The binder covers a surface made of a helix, the loop that follows it and a neighbouring stretch of β-strand. The target is dodecin from Natrialbaceae, and the binder is a nanobody of 126 residues. Structures and outcomes alike are computed rather than measured, with each effect found by comparing how predicted interfaces score.

Target sequence: MTAVKVIRVMGTSEESWEDAAREAFLEASQTVDDISGINVERWTADVEDDEIVQYKATTEIAFPVEY

Starting nanobody: QVQLQESGGGLVQAGGSLRLSCAASGNTIRYYRVGWYRQAPGKERELVASISPGGRTKYADSVKGRFTISRDNAKNTVYLQMNSLKPEDTAVYYCAANYLELDSSNRLHYGDKEYWGQGTQVTVSS

Co-folded model of the target and the binder:
Amino acid sequence: MTAVKVIRVMGTSEESWEDAAREAFLEASQTVDDISGINVERWTADVEDDEIVQYKATTEIAFPVEY
Amino acid sequence: QVQLQESGGGLVQAGGSLRLSCAASGNTIRYYRVGWYRQAPGKERELVASISPGGRTKYADSVKGRFTISRDNAKNTVYLQMNSLKPEDTAVYYCAANYLELDSSNRLHYGDKEYWGQGTQVTVSS
């Protein structure tokens, strides 16, 4: 078993929390080739004038680290 | 929930180029992994190239350096640029997509359901 590196990436979306999680994956996939796992740790939102204006998902993204 | 339609196939001389398009409707392609596959008569369907939602690409060894996959989320379309075509590239080309799904355990993964286009014929004559 090789080592697994975990990074934390926050995704955001004006549409939904699920899309915020997907945005985190898209961002990470630009620099990491072999994502082996992505887990949403936390769901948050920015609120203005009693309305959600941004959905946020904090994710942990796992990938193998080759020697 | 996405519908895919291929276009751009046809007859071309060896050494020529074609650009295939995989147009999506019914949903944005932004969150799909999309692959191009091909199937020649009497052979099994094989992956030619794939592109992740984030733009990472993979290619079959037989097409590296000649084919380029790309995506344009604004046009909801994935492309396959095929250069230096050989008779061996003759096949029906299909695009297929898998949605990036969130499960009940808060994990993201590509769903098991694949959405396929109808295919477009590419014929390369010598």

Numbering runs sequentially along each chain and follows no antibody scheme. Each mutant is built on the best design so far and compared with it. Substitutions are always in the binder.

Q: In the binder's CDR1, Tyr31 lies against Asp19, Arg22, Glu23 and Leu26 of the target helix and hydrogen-bonds to Glu23. What does p.Tyr31Arg do?

A: It scores far below the starting design, and the complex can no longer be predicted with confidence. A positive charge looks attractive beside acidic residues, but a flexible arginine probably cannot replace the broad, rigid ring.

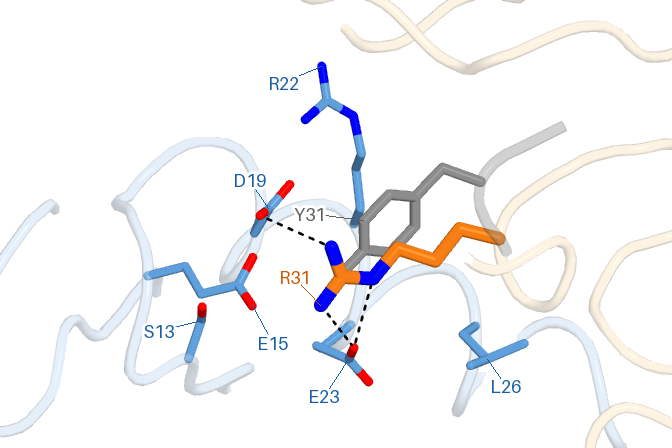
Close-up of p.Tyr31Arg with target Asp19, Arg22, Glu23 and Leu26, showing the old side chain in gray, the new one in orange and target residues in blue. These views use one predicted model apiece and draw its polar contacts as dashes; the description keeps to bonds found in a majority of the models.

Q: What if that same tyrosine on the helix gives way to an uncharged, hydrophobic chain, in p.Tyr31Met?

A: This is expected to hurt, though less severely. The binder's placement is again uncertain. Methionine may retain some nonpolar contact, but it has neither a flat face nor a hydroxyl for the target's Glu23.

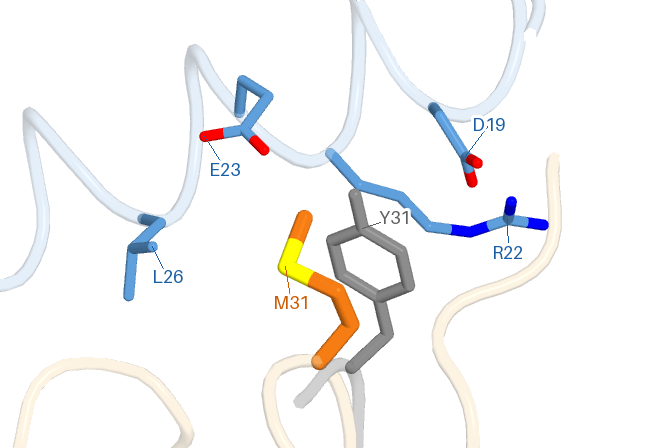
The p.Tyr31Met substitution beside target Asp19, Arg22, Glu23 and Leu26.

Q: In CDR3, Leu100 rests on the target's Arg22 and Phe25, with a backbone hydrogen bond to Arg22, while Leu102 touches the target's Trp43. How does p.Leu100Met/p.Leu102Asn fare?

A: The mutant is a poorer predicted binder, with no dependable model of its interface. A polar asparagine might suit the tryptophan less well, or methionine might fit less snugly. The pair cannot tell us which.

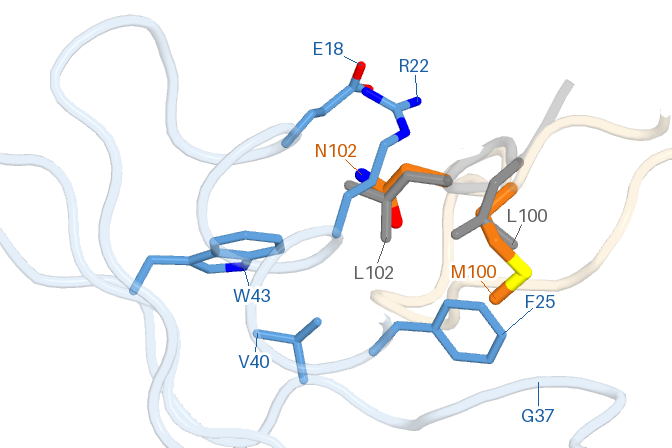
The p.Leu100Met/p.Leu102Asn pair with target residues including Arg22, Phe25 and Trp43.

Q: Ser52 in CDR2 has no consistent contact with the target. What comes of lengthening it with p.Ser52Arg?

A: The score is about level, so the starting design stays. Arginine finds no lasting partner either, which suggests that a charge adds little merely by being near an acidic loop.

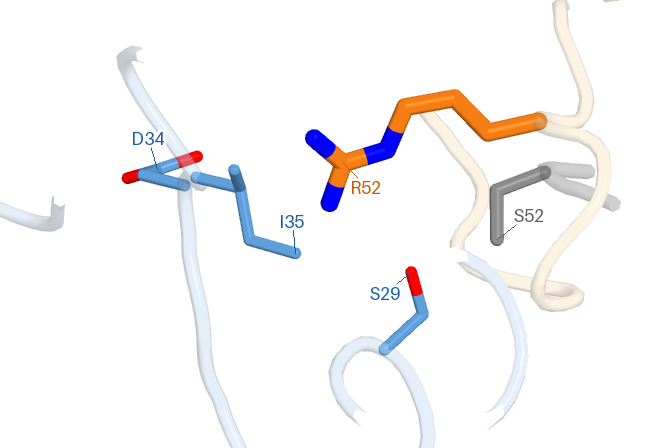
The p.Ser52Arg substitution with target Ser29, Asp34 and Ile35.

Q: Back at the binder's Tyr31, which spans the helix from Asp19 to Leu26, what about the compact, branched side chain of p.Tyr31Val?

A: A large drop in predicted binding follows, and the model cannot settle on how the proteins meet. Valine is presumably too short to cover that patch, and it cannot hydrogen-bond to the target's Glu23.

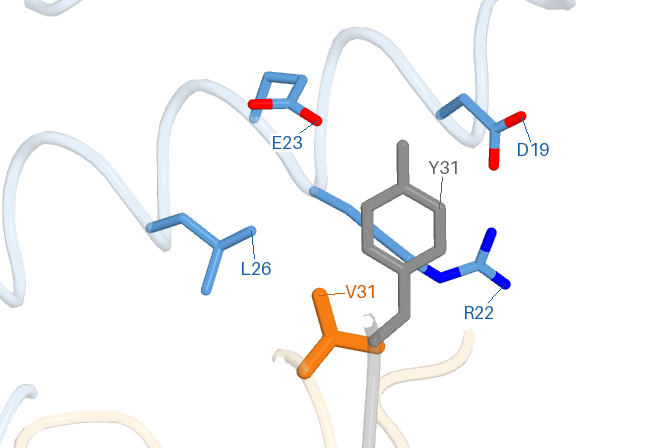
The p.Tyr31Val substitution facing target Asp19, Arg22, Glu23 and Leu26.

Q: Ser105 in CDR3 only grazes the target's Asn39. Does removing its side chain, with p.Ser105Gly, matter?

A: It is expected to make little difference, and it is not kept. Glycine grazes Asn39 too, so the serine hydroxyl appears to contribute little.

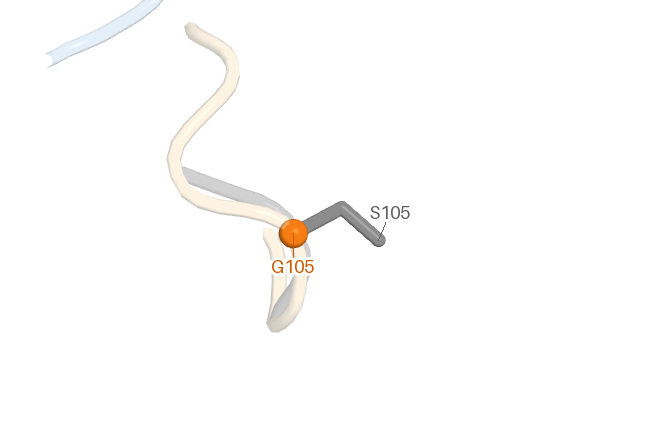
Close-up of p.Ser105Gly, with no target residue near enough to be drawn.

Q: The binder's Tyr31 sits on the target helix and its Leu102 on the target's Trp43. What happens with p.Tyr31Lys/p.Leu102Gly?

A: This mutant scores far below the best design so far and yields no trustworthy arrangement of the complex. Lysine lacks the ring and glycine has no side chain to lay on Trp43. Both could cost something, but their shares cannot be separated.

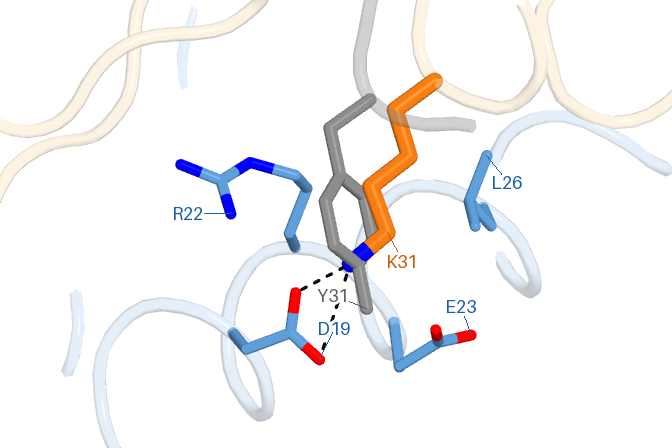
The p.Tyr31Lys substitution with target Asp19, Arg22, Glu23 and Leu26.

Q: Arg56 in CDR2 lies against the target's Asp33 and forms a salt bridge with it. Arg107 in CDR3 skims the target from Ser36 to Asn39. What is the effect of p.Arg56Asn/p.Arg107Ser?

A: The pair is expected to help, and it becomes the best design so far. Asn56 only brushes the target's Val32 and Asp33, while Ser107 hydrogen-bonds to its Asn39. That new bond may outweigh an exposed salt bridge, which competes with water, but neither substitution can take the credit alone.

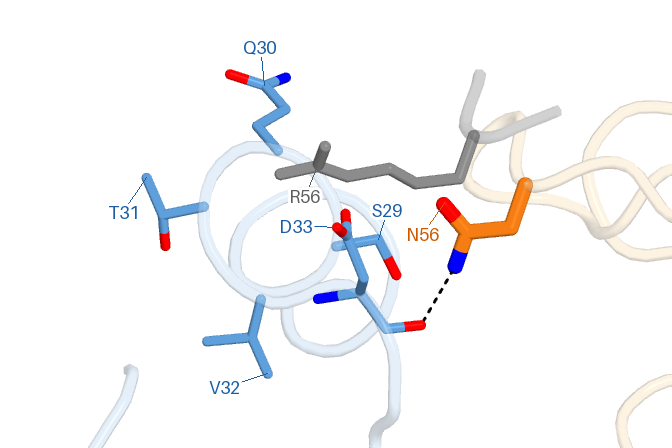
The p.Arg56Asn substitution near target Ser29, Gln30, Val32 and Asp33.

Q: In this design, the binder's Leu102 contacts the target's Glu18 as well as Trp43. How does p.Leu102Asp compare?

A: It is a much poorer predicted binder, and its position on the target becomes doubtful. Aspartate removes nonpolar surface from beside Trp43 and may also repel Glu18. A need for hydrophobic contact here would fit the earlier asparagine and glycine mutants too.

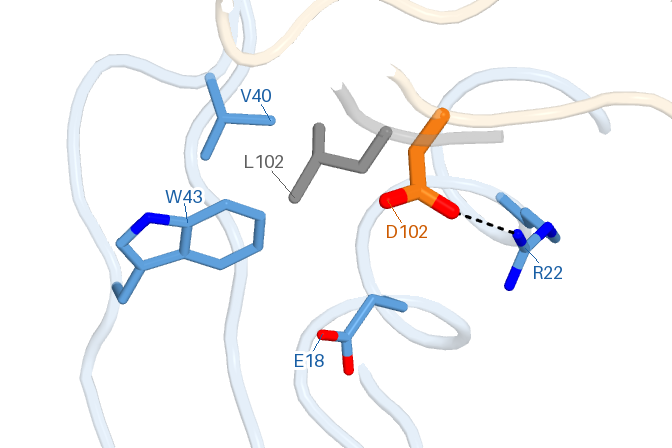
The p.Leu102Asp substitution among target Glu18, Arg22, Val40 and Trp43.

Q: Asn106 in CDR3 forms a backbone-to-backbone hydrogen bond with Val40 of the target strand. What should we expect from p.Asn106Gly?

A: The mutant scores below the best design so far. The backbone bond survives, so the contacts do not explain the loss. One possibility is that glycine makes the loop more flexible and costlier to hold in place.

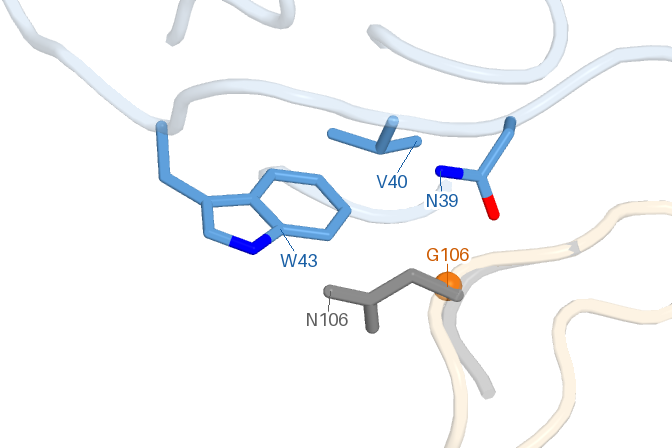
The p.Asn106Gly substitution alongside target Asn39, Val40 and Trp43.

Q: The binder's Leu100 nestles against the target's Arg22 and Phe25. What follows from p.Leu100Asn, which is similar in size but polar?

A: Predicted binding falls sharply. Asn100 keeps the backbone bond to Arg22 and still touches Phe25, but no longer packs against Arg22. Elsewhere, binder Gly54 gains a backbone bond to target Ser29 and binder Tyr110 meets Phe25, without making up the loss. An amide probably suits the aromatic ring and the arginine's nonpolar stem less well than leucine does.

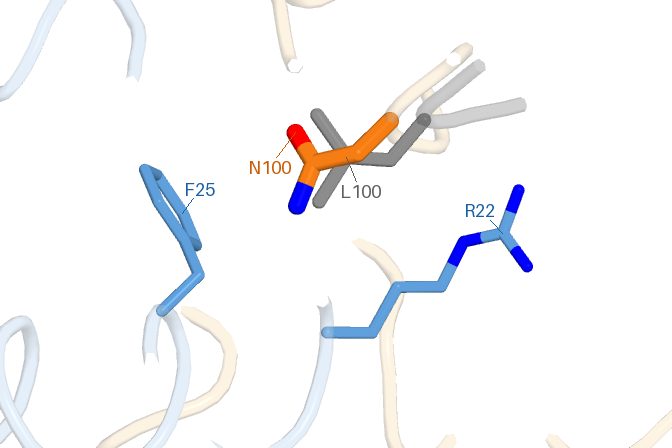
The p.Leu100Asn substitution against target Arg22 and Phe25.

Q: With Asn56 and Ser107 in the binder, Tyr31 still covers the helix and bonds to the target's Glu23. What does p.Tyr31Arg do in this setting?

A: It is expected to hurt greatly, and once more the modelled complex is unreliable. The need for tyrosine seems to persist despite the changes in the other loops.

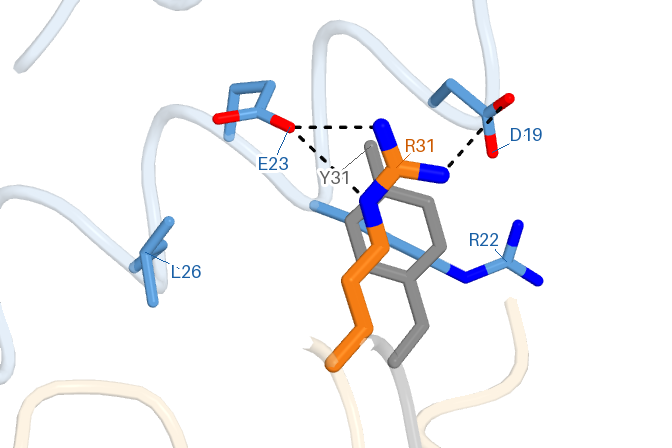
The p.Tyr31Arg substitution with target Asp19, Arg22, Glu23 and Leu26.

Q: Next door in CDR1, Arg30 makes a salt bridge with the target's Glu23 and leans on its Leu26. Where does p.Arg30Asn land?

A: It lands below the best design so far. Asn30 loses the salt bridge and scarcely reaches Leu26. Arginine likely serves twice here, with its tip pairing with the acid and its stem covering the leucine.

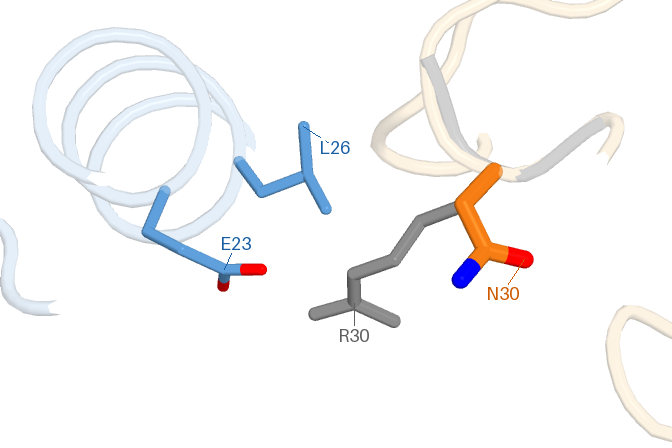
The p.Arg30Asn substitution beside target Glu23 and Leu26.

Q: The binder's Ser107 hydrogen-bonds to Asn39 on the target strand. What happens when p.Ser107Tyr puts a large ring there?

A: The mutant scores far above the best design so far and takes its place. Tyr107 gives up the hydrogen bond and lies along the target's Gly37, Ile38 and Asn39, while binder Tyr110 gains contact with target Phe25. Because Gly37 has no side chain, it probably leaves room for a flat ring to cover the strand, which serine is too small to do and the original arginine did only loosely.

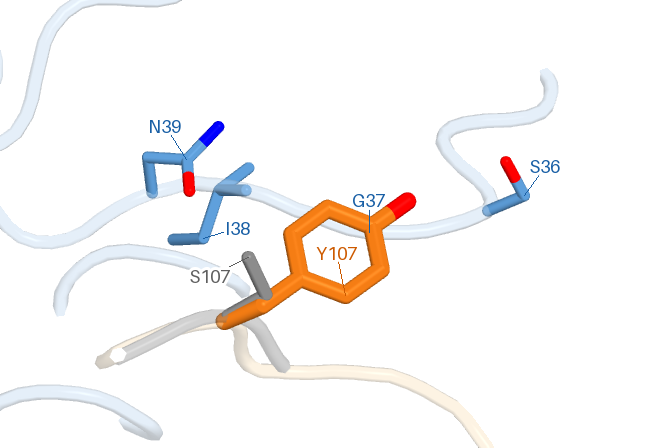
The p.Ser107Tyr substitution along target Ser36, Gly37, Ile38 and Asn39.

Q: Tyr99 in CDR3 both touches the target's Arg22 and hydrogen-bonds to it. How does p.Tyr99Ile fare?

A: Predicted binding is essentially unchanged, and Tyr99 is retained. Isoleucine still rests on Arg22 without the hydrogen bond, and binder Leu102 gains a backbone bond to target Glu18. Either the tyrosine's bond matters little or the new one offsets it.

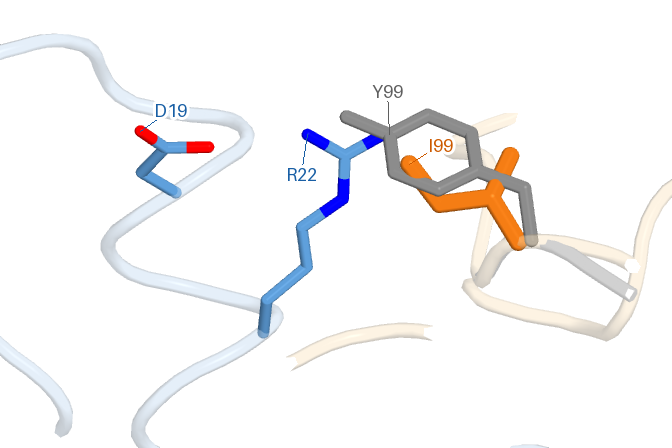
The p.Tyr99Ile substitution near target Asp19 and Arg22.

Q: The binder's Tyr31 covers the helix and bonds to the target's Glu23, and its Leu100 lies on Arg22 and Phe25. What does p.Tyr31Phe/p.Leu100His do?

A: Together they make a far poorer predicted binder. Phe31 still touches the target's Arg22, Glu23 and Leu26, but loses Asp19 and the hydrogen bond to Glu23. His100 keeps the leucine's contacts. In CDR2, Pro53 leaves target Leu26, and the backbone bond from Gly54 moves from target Gln30 to Ser29. The missing hydroxyl, the more polar histidine or both may be responsible.

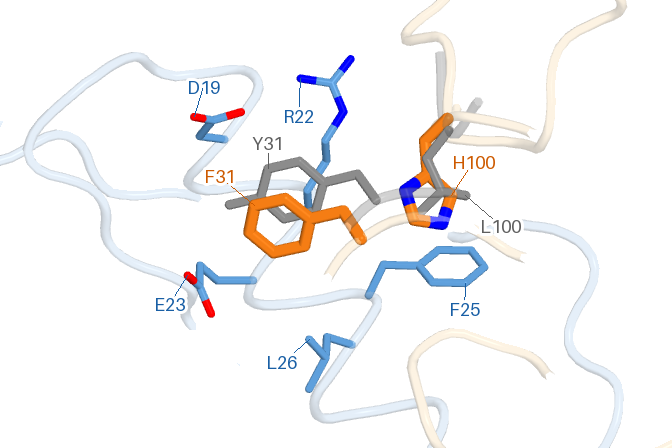
The p.Tyr31Phe/p.Leu100His pair with target Asp19, Arg22, Glu23, Phe25 and Leu26.

The best design overall carries p.Arg56Asn/p.Arg107Tyr relative to the start. It scores far above the starting nanobody, and its interface is predicted with confidence.

Final sequence: QVQLQESGGGLVQAGGSLRLSCAASGNTIRYYRVGWYRQAPGKERELVASISPGGNTKYADSVKGRFTISRDNAKNTVYLQMNSLKPEDTAVYYCAANYLELDSSNYLHYGDKEYWGQGTQVTVSS

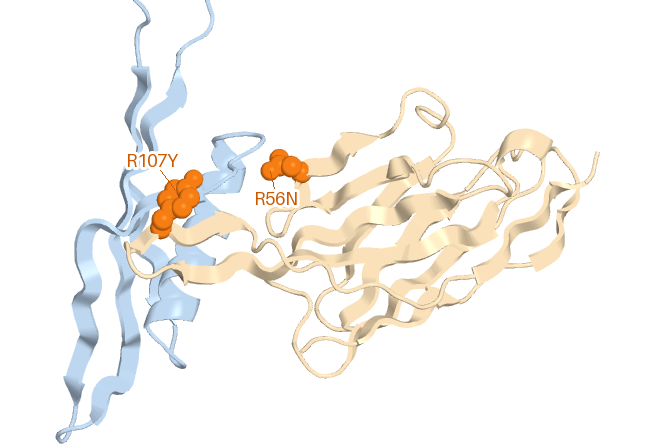
The whole final complex, with the target in pale blue, the binder in pale orange and the side chains that differ from the start as orange spheres.

On the target helix, the predictions favor a binder with tyrosine at 31, supplying a ring and a hydroxyl for Glu23, and arginine at 30, reaching both Glu23 and Leu26. They favor leucine at binder position 100, against the target's Arg22 and Phe25, and at 102, against its Trp43.

Along the target strand, they favor tyrosine at binder position 107, lying over Gly37 to Asn39. It is flanked by Asn106 and Leu108, whose backbones bond to the target's Val40 and Ile38. Leu108 also reaches the helix, although no mutant tests it.

At the target's acidic loop, the final model has binder Asn56 hydrogen-bonded to Asp33 and binder Lys58 paired with Asp34, and arginine at 56 appears dispensable. Binder positions 52, 99 and 105 tolerate the substitutions tried. The predictions argue against trading Tyr31 for a charged or aliphatic residue, making either leucine at 100 or 102 polar, replacing Arg30 with a short amide, or placing glycine at 106. Acidic as this surface is, they favor close-fitting rings and hydrophobic side chains, with positive charge where it meets a specific partner.